Reading a nanobody interface on Bind_0255, edit by edit

The target is Bind_0255, a nucleoid-associated protein from Beijerinckia indica subsp. indica. The sequence used here may cover only one domain of it.

Target sequence: MKDMMGLLKQAQAMQAKVQDMQAALEQITVEGHAGGGLVKITLTVKGQIRSVSIDPSLLKPEEKEIVEDLVALAYENARHQAEQIMEEKMREVTGGMQLPF

Starting nanobody (VHH): DVQLVESGGGLVQAGGSLRLSCAASGFTFSIHSQYWGRQAPGKGREWVSGIKPDGSSTYYASSVKGRFTISRDNAKNTLYLQMNNLKPEDTALYYCATVLSRVGGSGFLFIYWGQGTQVTVSS

Computed backbone of the complex, before any changes:
């Protein structure tokens, strides 16, 4: 049997690993794009926008609708990638850990 | 209700061709851009192609440019994707999409897509 202090120490080590992973997730980015690269959006895995890129060829009044659509589609693409990475990282931290009993 | 229904998928040998269709209803098809996307098993969604309402401009992902051709028939409310010189890496669920800025005055942006049609390219 492990004593209570050993169990507490292992739980604290696990908490530190989760906190480190969450801090690292703030630095992980994904890039969504649409229009064959005419619109690109970079998000953090937690969903903050870090950049938006729109090819100058789209910066005309007659292109307003296509720009809006491509921004929406690029964001959706980036958000989906971010969700997949979040799931993978949480699986690596939680799904592979064994309780210290 | 907005509906997008894809068809024309199937099994084809590498180098072959398929033509996908997307029947649209529940919105004014002729004034909205339309898009094709795809998702391979275990991978993220990939934007494939887009076309303006009047067909005046078409857009392609670099992976399909020169092999795929998007077109539309506004009289039939139908979007098409002609896929030539198919490769095993083109194997995916293909879906069409549209973006509507408002539905019922809610002020929300909505992306609609269909259930998809499976394309499988054997080597």
């Amino acid at each position: 049997m492990k004593d209570m202090m050993g169990l507490l120490k292992q739980a604290q080590a696990m908490q530190a690993k989760v906190q480190d992973m969450q801090a690292a997730l703030e630095q992980i980015t994904v890039e969504g794009h649409a229009g064959g690269g005419l619109v690109k959006i970079t998000l953090t895995v937690k969903g903050q926008i870090r950049s938006v890129s729109i090819d100058p060829s789209l910066l005309k009044p007659e292109e307003k609708e296509i720009v809006e659509d491509l921004v929406a589609l690029a964001y959706e693409n980036a958000r989906h990638q971010a969700e997949q990475i979040m799931e993978e990282k949480m699986r690596e931290v939680t799904g592979g850990m064994q309780l210290p009993f | 209700d907005v509906q997008l229904v894809e068809s024309g998928g199937g099994l084809v040998q590498a180098g072959g061709s398929l033509r996908l269709s997307c029947a649209a209803s529940g919105f004014t098809f002729s004034i909205h851009s339309q898009y094709w996307g795809r998702q391979a098993p275990g991978k993220g969604r990939e934007w494939v192609s887009g076309i303006k309402p009047d067909g005046s401009s078409t857009y392609y992902a670099s992976s399909v440019k020169g092999r795929f051709t998007i077109s539309r028939d506004n009289a039939k409310n139908t979007l098409y994707l002609q896929m030539n010189n198919l490769k095993p890496e083109d194997t995916a669920l293909y879906y069409c999409a549209t973006v509507l800025s408002r539905v019922g005055g809610s002020g929300f942006l909505f992306i609609y897509w269909g259930q998809g049609t499976q394309v499988t390219v054997s080597s």

The site lies mostly along a target helix, from Glu65 to His80, where acidic residues such as Glu68, Asp69 and Glu76 sit among the nonpolar Ile66, Leu70, Ala72 and Leu73. Beside it are the strand residues His33, Ala34 and Leu38 and the loop residues Gly35, Gly36 and Glu63.

All structures and binding effects here are computed predictions, with no experimental measurements behind them. Each round edits the best design so far, called the parent. Residues are numbered sequentially along each chain, not by an antibody scheme.

1. What happens with His32→Trp/Tyr35→Ile/Val99→His? In the binder's CDR1, His32 has no steady target contact, while Tyr35 rests against the target's Ile66, Asp69 and Leu73 and hydrogen-bonds to Asp69. Val99, in CDR3, also meets Asp69 and Leu73. Predicted affinity is far lower, and the parent stays. The variant cannot be placed reliably on the target. Disturbing the middle of the interface is a plausible cause, but no single edit can be blamed.

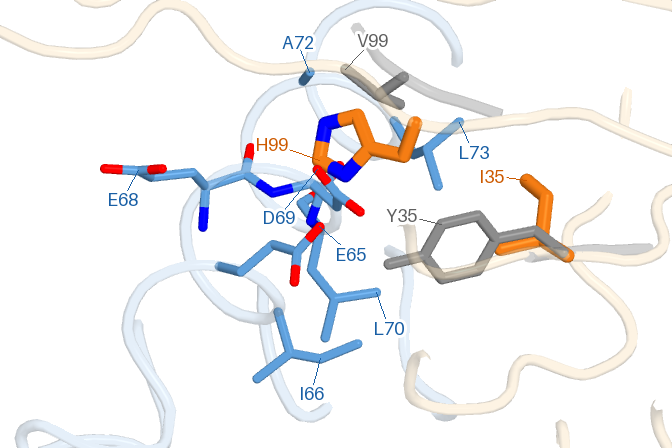
Tyr35→Ile and Val99→His are laid onto the parent's pose near target Ile66, Asp69 and Leu73, with old side chains gray, new ones orange and target residues blue. These views use one predicted model apiece and draw its polar contacts as dashes; the description keeps to bonds found in a majority of the models.

2. What does Ser57→Trp do at a CDR2 position where the serine has no steady contact with the target? The variant is far inferior by the score and is dropped. No dependable pose emerges, so there are no contacts to explain why this parent takes the large ring so poorly.

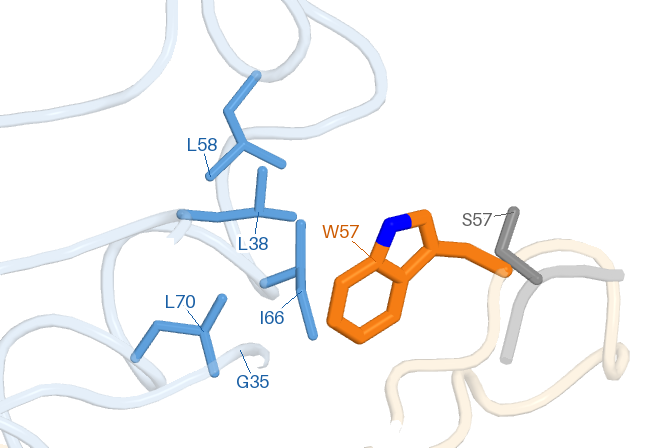
Ser57→Trp is overlaid on the parent's pose near target Leu38, Ile66 and Leu70.

3. How does Ile111→Phe fare in CDR3, where the isoleucine lies against the target's Ala72 and Glu76? Predicted affinity is much lower, so the isoleucine stays. The binding arrangement becomes uncertain. One possibility is that a rigid aromatic ring needs more room than this spot against the helix offers.

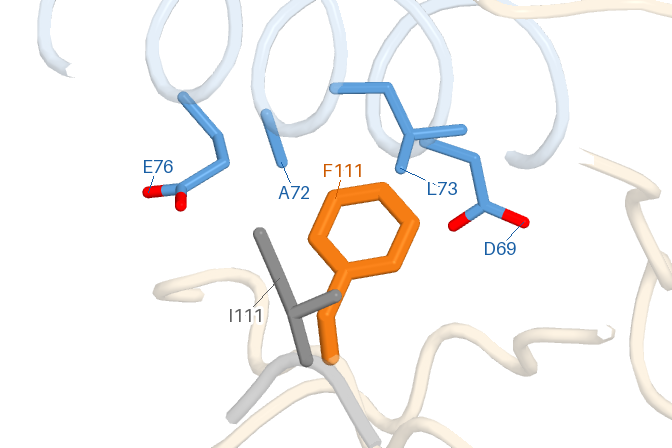
Ile111→Phe is laid onto the parent's pose beside target Ala72, Leu73 and Glu76.

4. What about Ile111→Val, at that same contact with the target's Ala72 and Glu76? It is about level with the parent by the score, and the parent is kept. Valine touches both residues too. It is one carbon smaller but branches in the same way, which suggests that a compact branched side chain is enough here.

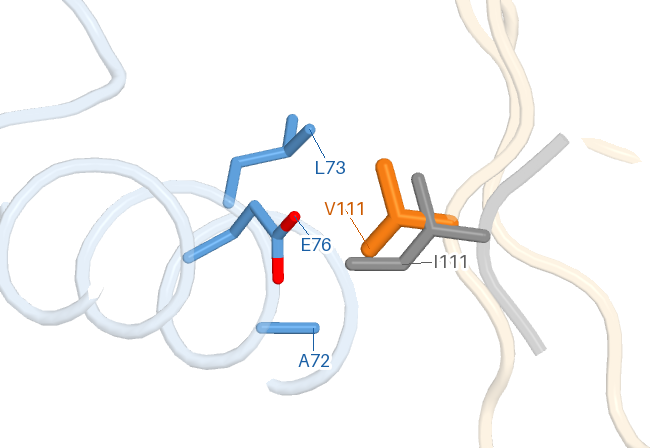
Ile111→Val is shown with target Ala72, Leu73 and Glu76.

5. What follows from Ser33→Arg/Tyr35→Lys/Lys52→Ile? Ser33, in CDR1, only grazes the target's Ile66 and Asp69, Tyr35 has its packing and hydrogen bond on the helix, and Lys52, in CDR2, forms a salt bridge with the target's Glu63. The combination is far inferior by the score and is set aside. It has no reliable pose. Removing both the ring and the salt bridge may cost more than the new charges return, though the effects are not separated.

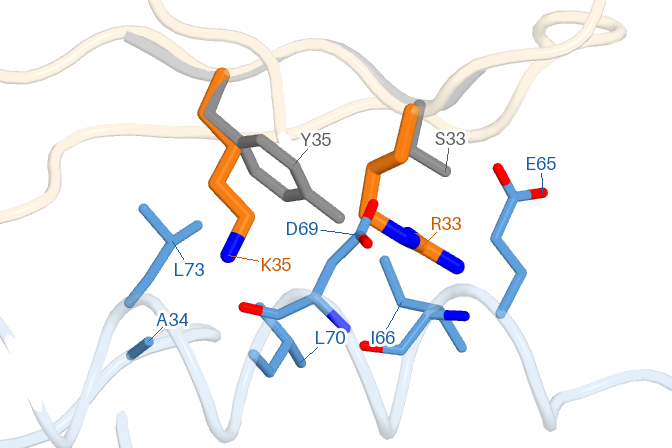
Tyr35→Lys and Ser33→Arg are overlaid on the parent's pose near target Glu65, Ile66, Asp69 and Leu73.

6. How does Tyr35→Asn do alone, replacing the ring that covers the target's Ile66 and Leu73 and hydrogen-bonds to Asp69? Predicted affinity is far lower, and tyrosine remains. The modelled complex is too uncertain to supply new contacts. Asparagine can donate a hydrogen bond, but it is much shorter and has little nonpolar surface, so tyrosine's reach and packing probably matter.

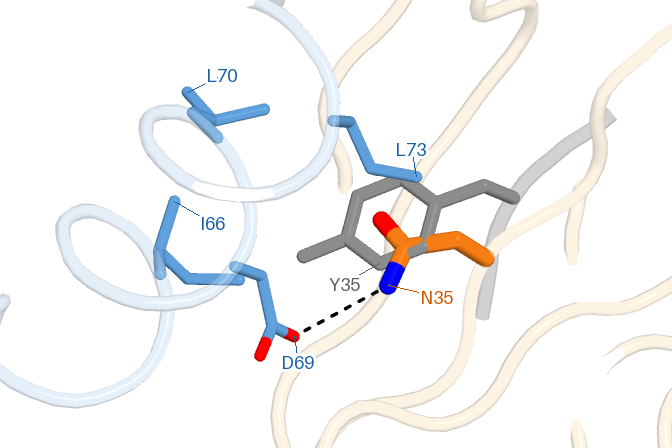
Tyr35→Asn is shown with target Ile66, Asp69, Leu70 and Leu73.

7. What is the effect of Leu109→Arg in CDR3, where the leucine just brushes the target's Ala72? Predicted affinity is higher, and this variant becomes the parent. Arg109 lies along the target's Glu68 and Ala72 and forms salt bridges with Glu68 and Asp69. The binder's Trp113 also gains a hydrogen bond to target Glu76. The likely benefit is a long, positively charged side chain reaching an acidic patch that leucine could not pair with.

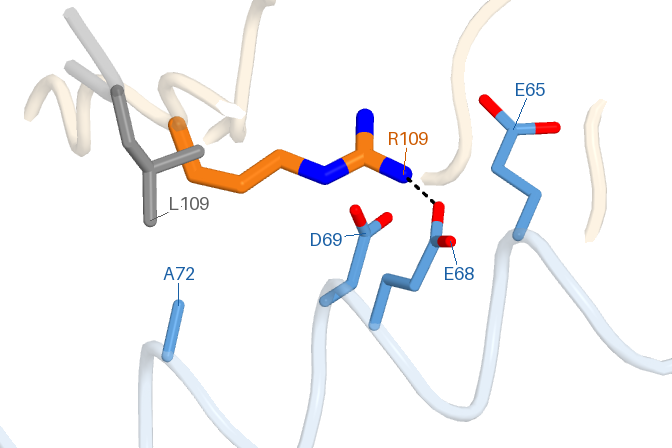
Leu109→Arg is shown with target Glu65, Glu68, Asp69 and Ala72.

8. What does Ser57→Trp do in this parent, where the serine still lacks a steady contact? It is superior by the score and is carried forward. Trp57 settles against the target's Leu38 and Ile66, probably helping by burying nonpolar surface. In the binder's framework, Trp47 leaves target Ala34, Gly35 and Gly36, while Arg45 regains a salt bridge with Glu76, meets His80 and comes near the like-charged Arg79. The same edit fared badly in round 2, without Arg109. Its effect therefore depends on the background, although the contacts do not show why.

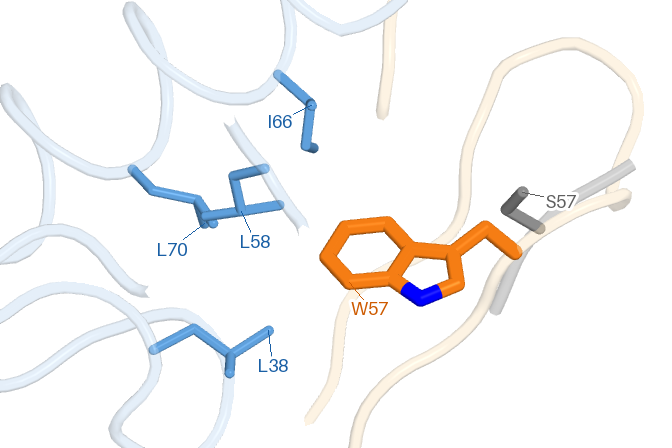
Ser57→Trp is shown with target Leu38, Leu58, Ile66 and Leu70.

9. What comes of Ser101→Arg, at a CDR3 position with no steady target contact? Predicted affinity is essentially unchanged, so the parent stays. Arg101 forms a salt bridge with the target's Glu68 but also sits near its positively charged Lys64. Repulsion may offset the attraction, and with the binder's Arg109 already engaging Glu68, another arginine may have little to add.

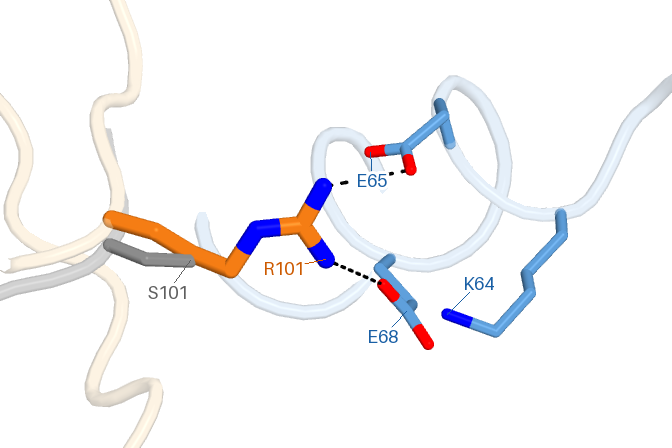
Ser101→Arg is shown with target Lys64, Glu65 and Glu68.

10. How does Ile31→Arg/Tyr35→Val/Tyr59→Ser compare? Ile31, in CDR1, lightly touches the target's Glu65, Tyr35 sits over Ile66, Asp69 and Leu73, and Tyr59, in CDR2, now rests on Gly35, Gly36 and Leu70. The variant is inferior by the score and is not kept. Arg31 finds no steady partner, Val35 only grazes Leu73, and Ser59 retains just Gly35. The binder's Ser33 gains a hydrogen bond to target Asp69 and its Trp47 returns to Ala34 and Gly35, but its Arg45 loses Glu76 and His80. Thinner packing without the tyrosines is a likely cause, though their shares are unknown.

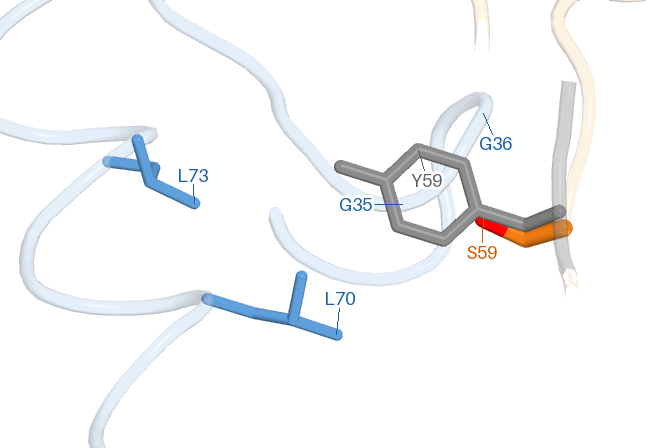
Tyr59→Ser is shown with target Gly35, Gly36, Leu70 and Leu73.

11. Where does Ser33→Tyr/Pro53→Gly/Trp57→Arg land? Ser33 skims the target's Ile66 and Asp69, Pro53 in CDR2 has no steady contact, and Trp57 covers the target's Leu38 and Ile66. Predicted affinity is far lower, leaving the parent in place. Tyr33 meets target Glu65 and Ile66, Gly53 has no steady partner, and Arg57 trades the nonpolar contacts for a salt bridge with Glu63. The binder's Trp47 regains target Ala34 through Gly36, but its Tyr35 loses Ile66 and its Arg45 loses His80. Lost tryptophan packing and a more flexible CDR2 could both contribute.

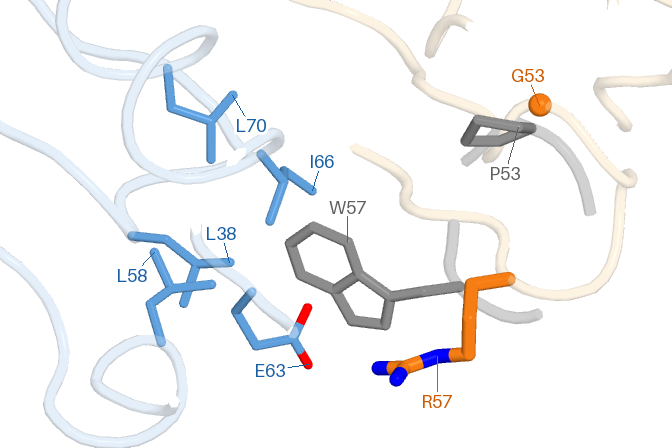
Trp57→Arg and Pro53→Gly are shown with target Leu38, Glu63, Ile66 and Leu70.

12. What does Ser33→Tyr do by itself, in place of the serine's faint contact with the target's Ile66 and Asp69? It is inferior by the score, and serine stays. Tyr33 again lies against Glu65 and Ile66, but the binder's Lys52 loses its salt bridge with Glu63 and its contact with Ile66. The ring seems to gain its place at a neighbor's expense. The drop is smaller than in round 11, suggesting that the other edits there added a cost.

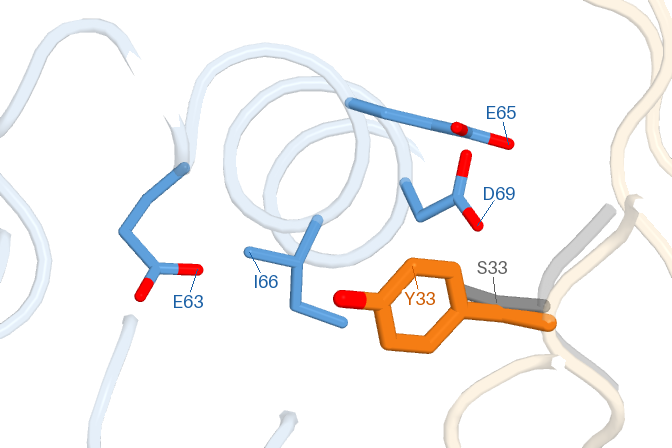
Ser33→Tyr is shown with target Glu63, Glu65, Ile66 and Asp69.

13. What results from Gln34→Met/Ser101→Arg/Arg109→Leu? Neither Gln34, in CDR1, nor Ser101 has a steady target contact, whereas Arg109 in this parent forms salt bridges with the target's Glu65, Glu68 and Asp69. Predicted affinity is higher, and all three edits pass into the new parent. Leu109 only brushes Glu68 and Ala72, while Arg101 pairs with Glu68 and Asp69 and hydrogen-bonds to the backbone of Glu65. Set beside round 9, this suggests that Arg101 fits the acidic patch better when Arg109 is absent. Met34 makes no steady target contact, but an indirect contribution cannot be excluded.

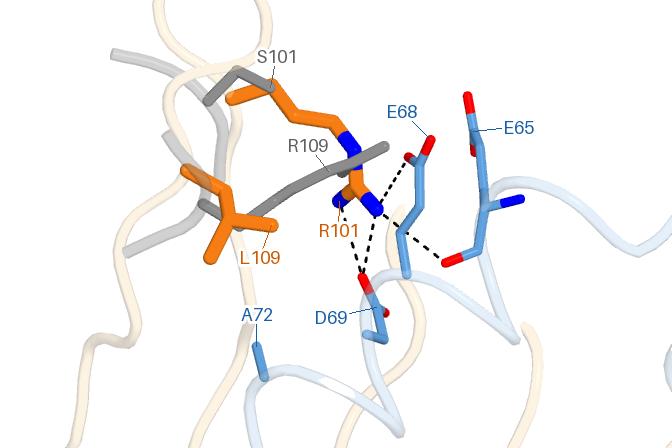
Arg109→Leu and Ser101→Arg are shown with target Glu65, Glu68, Asp69 and Ala72.

14. How does the design respond to Ser33→Arg/Lys52→Arg/Arg101→His? Ser33 grazes the target's Ile66 and Asp69, Lys52 pairs with Glu63 and leans on Ile66, and Arg101 engages the acidic patch. The variant is inferior by the score and is dropped. Arg33 lies against target Ile66 and forms salt bridges with Glu65 and Asp69, and Arg52 keeps the lysine's contacts. His101 touches Glu68 and hydrogen-bonds to Asp69, without salt bridges. The binder's Tyr35 also loses Ile66, and its Trp57 loses Leu38. The charge at position 33 may not make up for a shorter, mostly neutral histidine and looser packing.

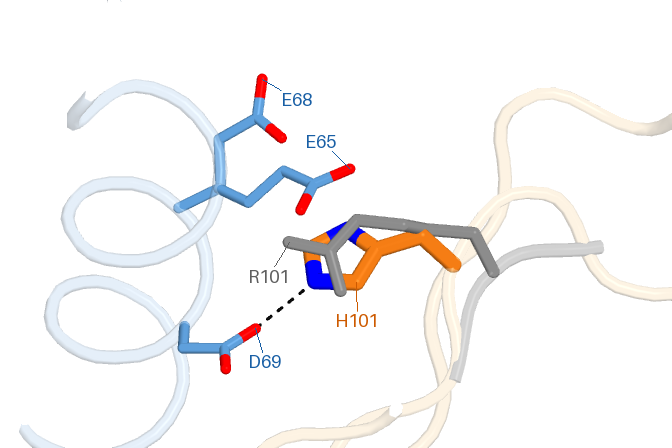
Arg101→His is shown with target Glu65, Glu68 and Asp69.

15. What happens with Lys52→Ser alone, where the lysine pairs with the target's Glu63 and rests against Ile66? Predicted affinity is much lower, so lysine is retained. No trustworthy pose is found. Serine is short and uncharged, and it probably replaces neither the salt bridge nor the packing of the lysine's long carbon chain.

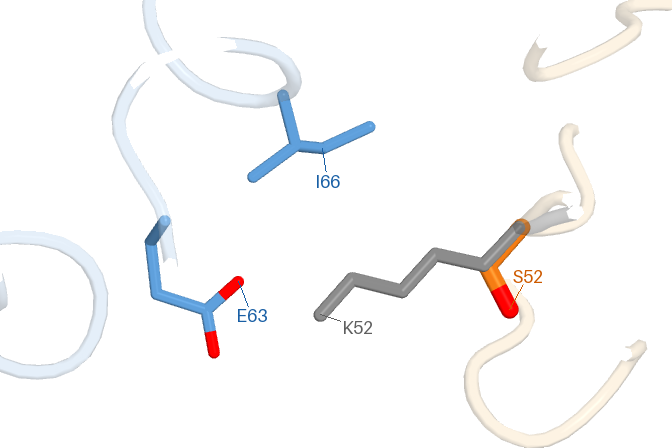
Lys52→Ser is laid onto the parent's pose beside target Glu63 and Ile66.

16. What does Tyr35→Val/Tyr59→Leu/Arg101→Gln do? Tyr35 contacts the target's Ile66, Asp69 and Leu73, Tyr59 covers Gly35, Gly36 and Leu70, and Arg101 engages Glu68, Asp69 and the backbone of Glu65. The result is far inferior by the score, and the parent stands. The variant's position on the target is uncertain. Losing aromatic surface and a positive charge together is a reasonable explanation, but the edits cannot be weighed individually.

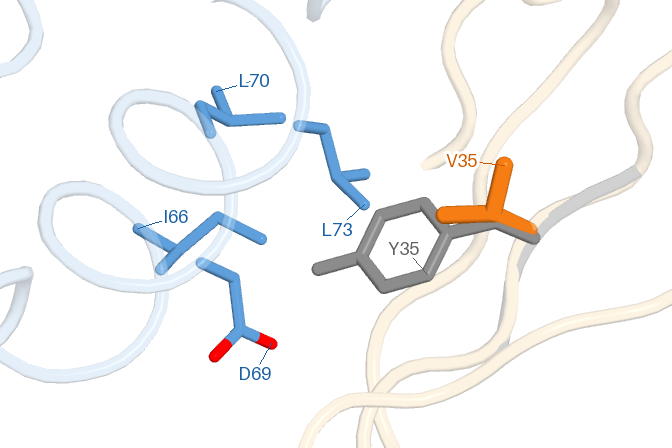
Tyr35→Val is overlaid on the parent's pose near target Ile66, Asp69, Leu70 and Leu73.

The best design overall comes from round 13, with far higher predicted affinity than the start and a confidently modelled interface. It differs from the start by Gln34→Met/Ser57→Trp/Ser101→Arg, since position 109 has returned to leucine.

Final sequence: DVQLVESGGGLVQAGGSLRLSCAASGFTFSIHSMYWGRQAPGKGREWVSGIKPDGSWTYYASSVKGRFTISRDNAKNTLYLQMNNLKPEDTALYYCATVLRRVGGSGFLFIYWGQGTQVTVSS

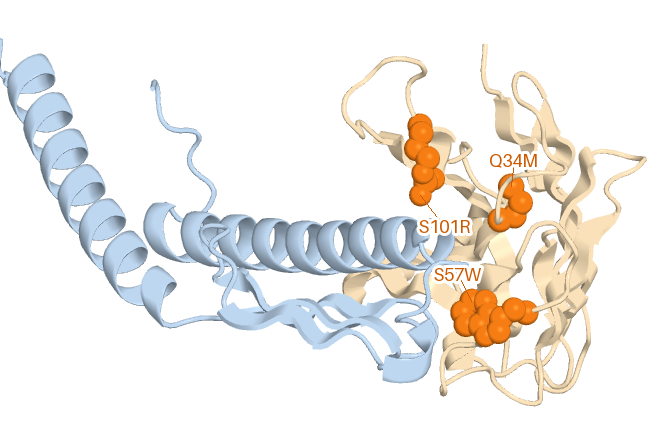
The whole final complex is shown with the target pale blue, the binder pale orange and the side chains that differ from the start as orange spheres.

So what does this target want from a binder? The predictions favor aromatic side chains over its nonpolar surface: binder Tyr35 across target Ile66 and Leu73 with a hydrogen bond to Asp69, Trp57 against Leu38 and Ile66, and Tyr59 over Gly35, Gly36 and Leu70. Trp57 helps only in a suitable background, and Tyr59 is never tested alone. Compact branched residues fill in along the helix, with Val99 near its middle and isoleucine or valine at binder position 111. The framework's Arg45, Trp47 and Trp113 cover the target from Leu73 to His80.

The predictions also favor long, positive side chains in particular places. Binder Lys52 pairs with target Glu63, and one arginine serves target Glu68 and Asp69, from binder position 109 or, as in the best design, 101. Having both brings no clear gain. The changes to avoid, by these predictions, are shrinking Tyr35, removing the long charged side chain at 52, and putting a bulky ring at 33 or 111.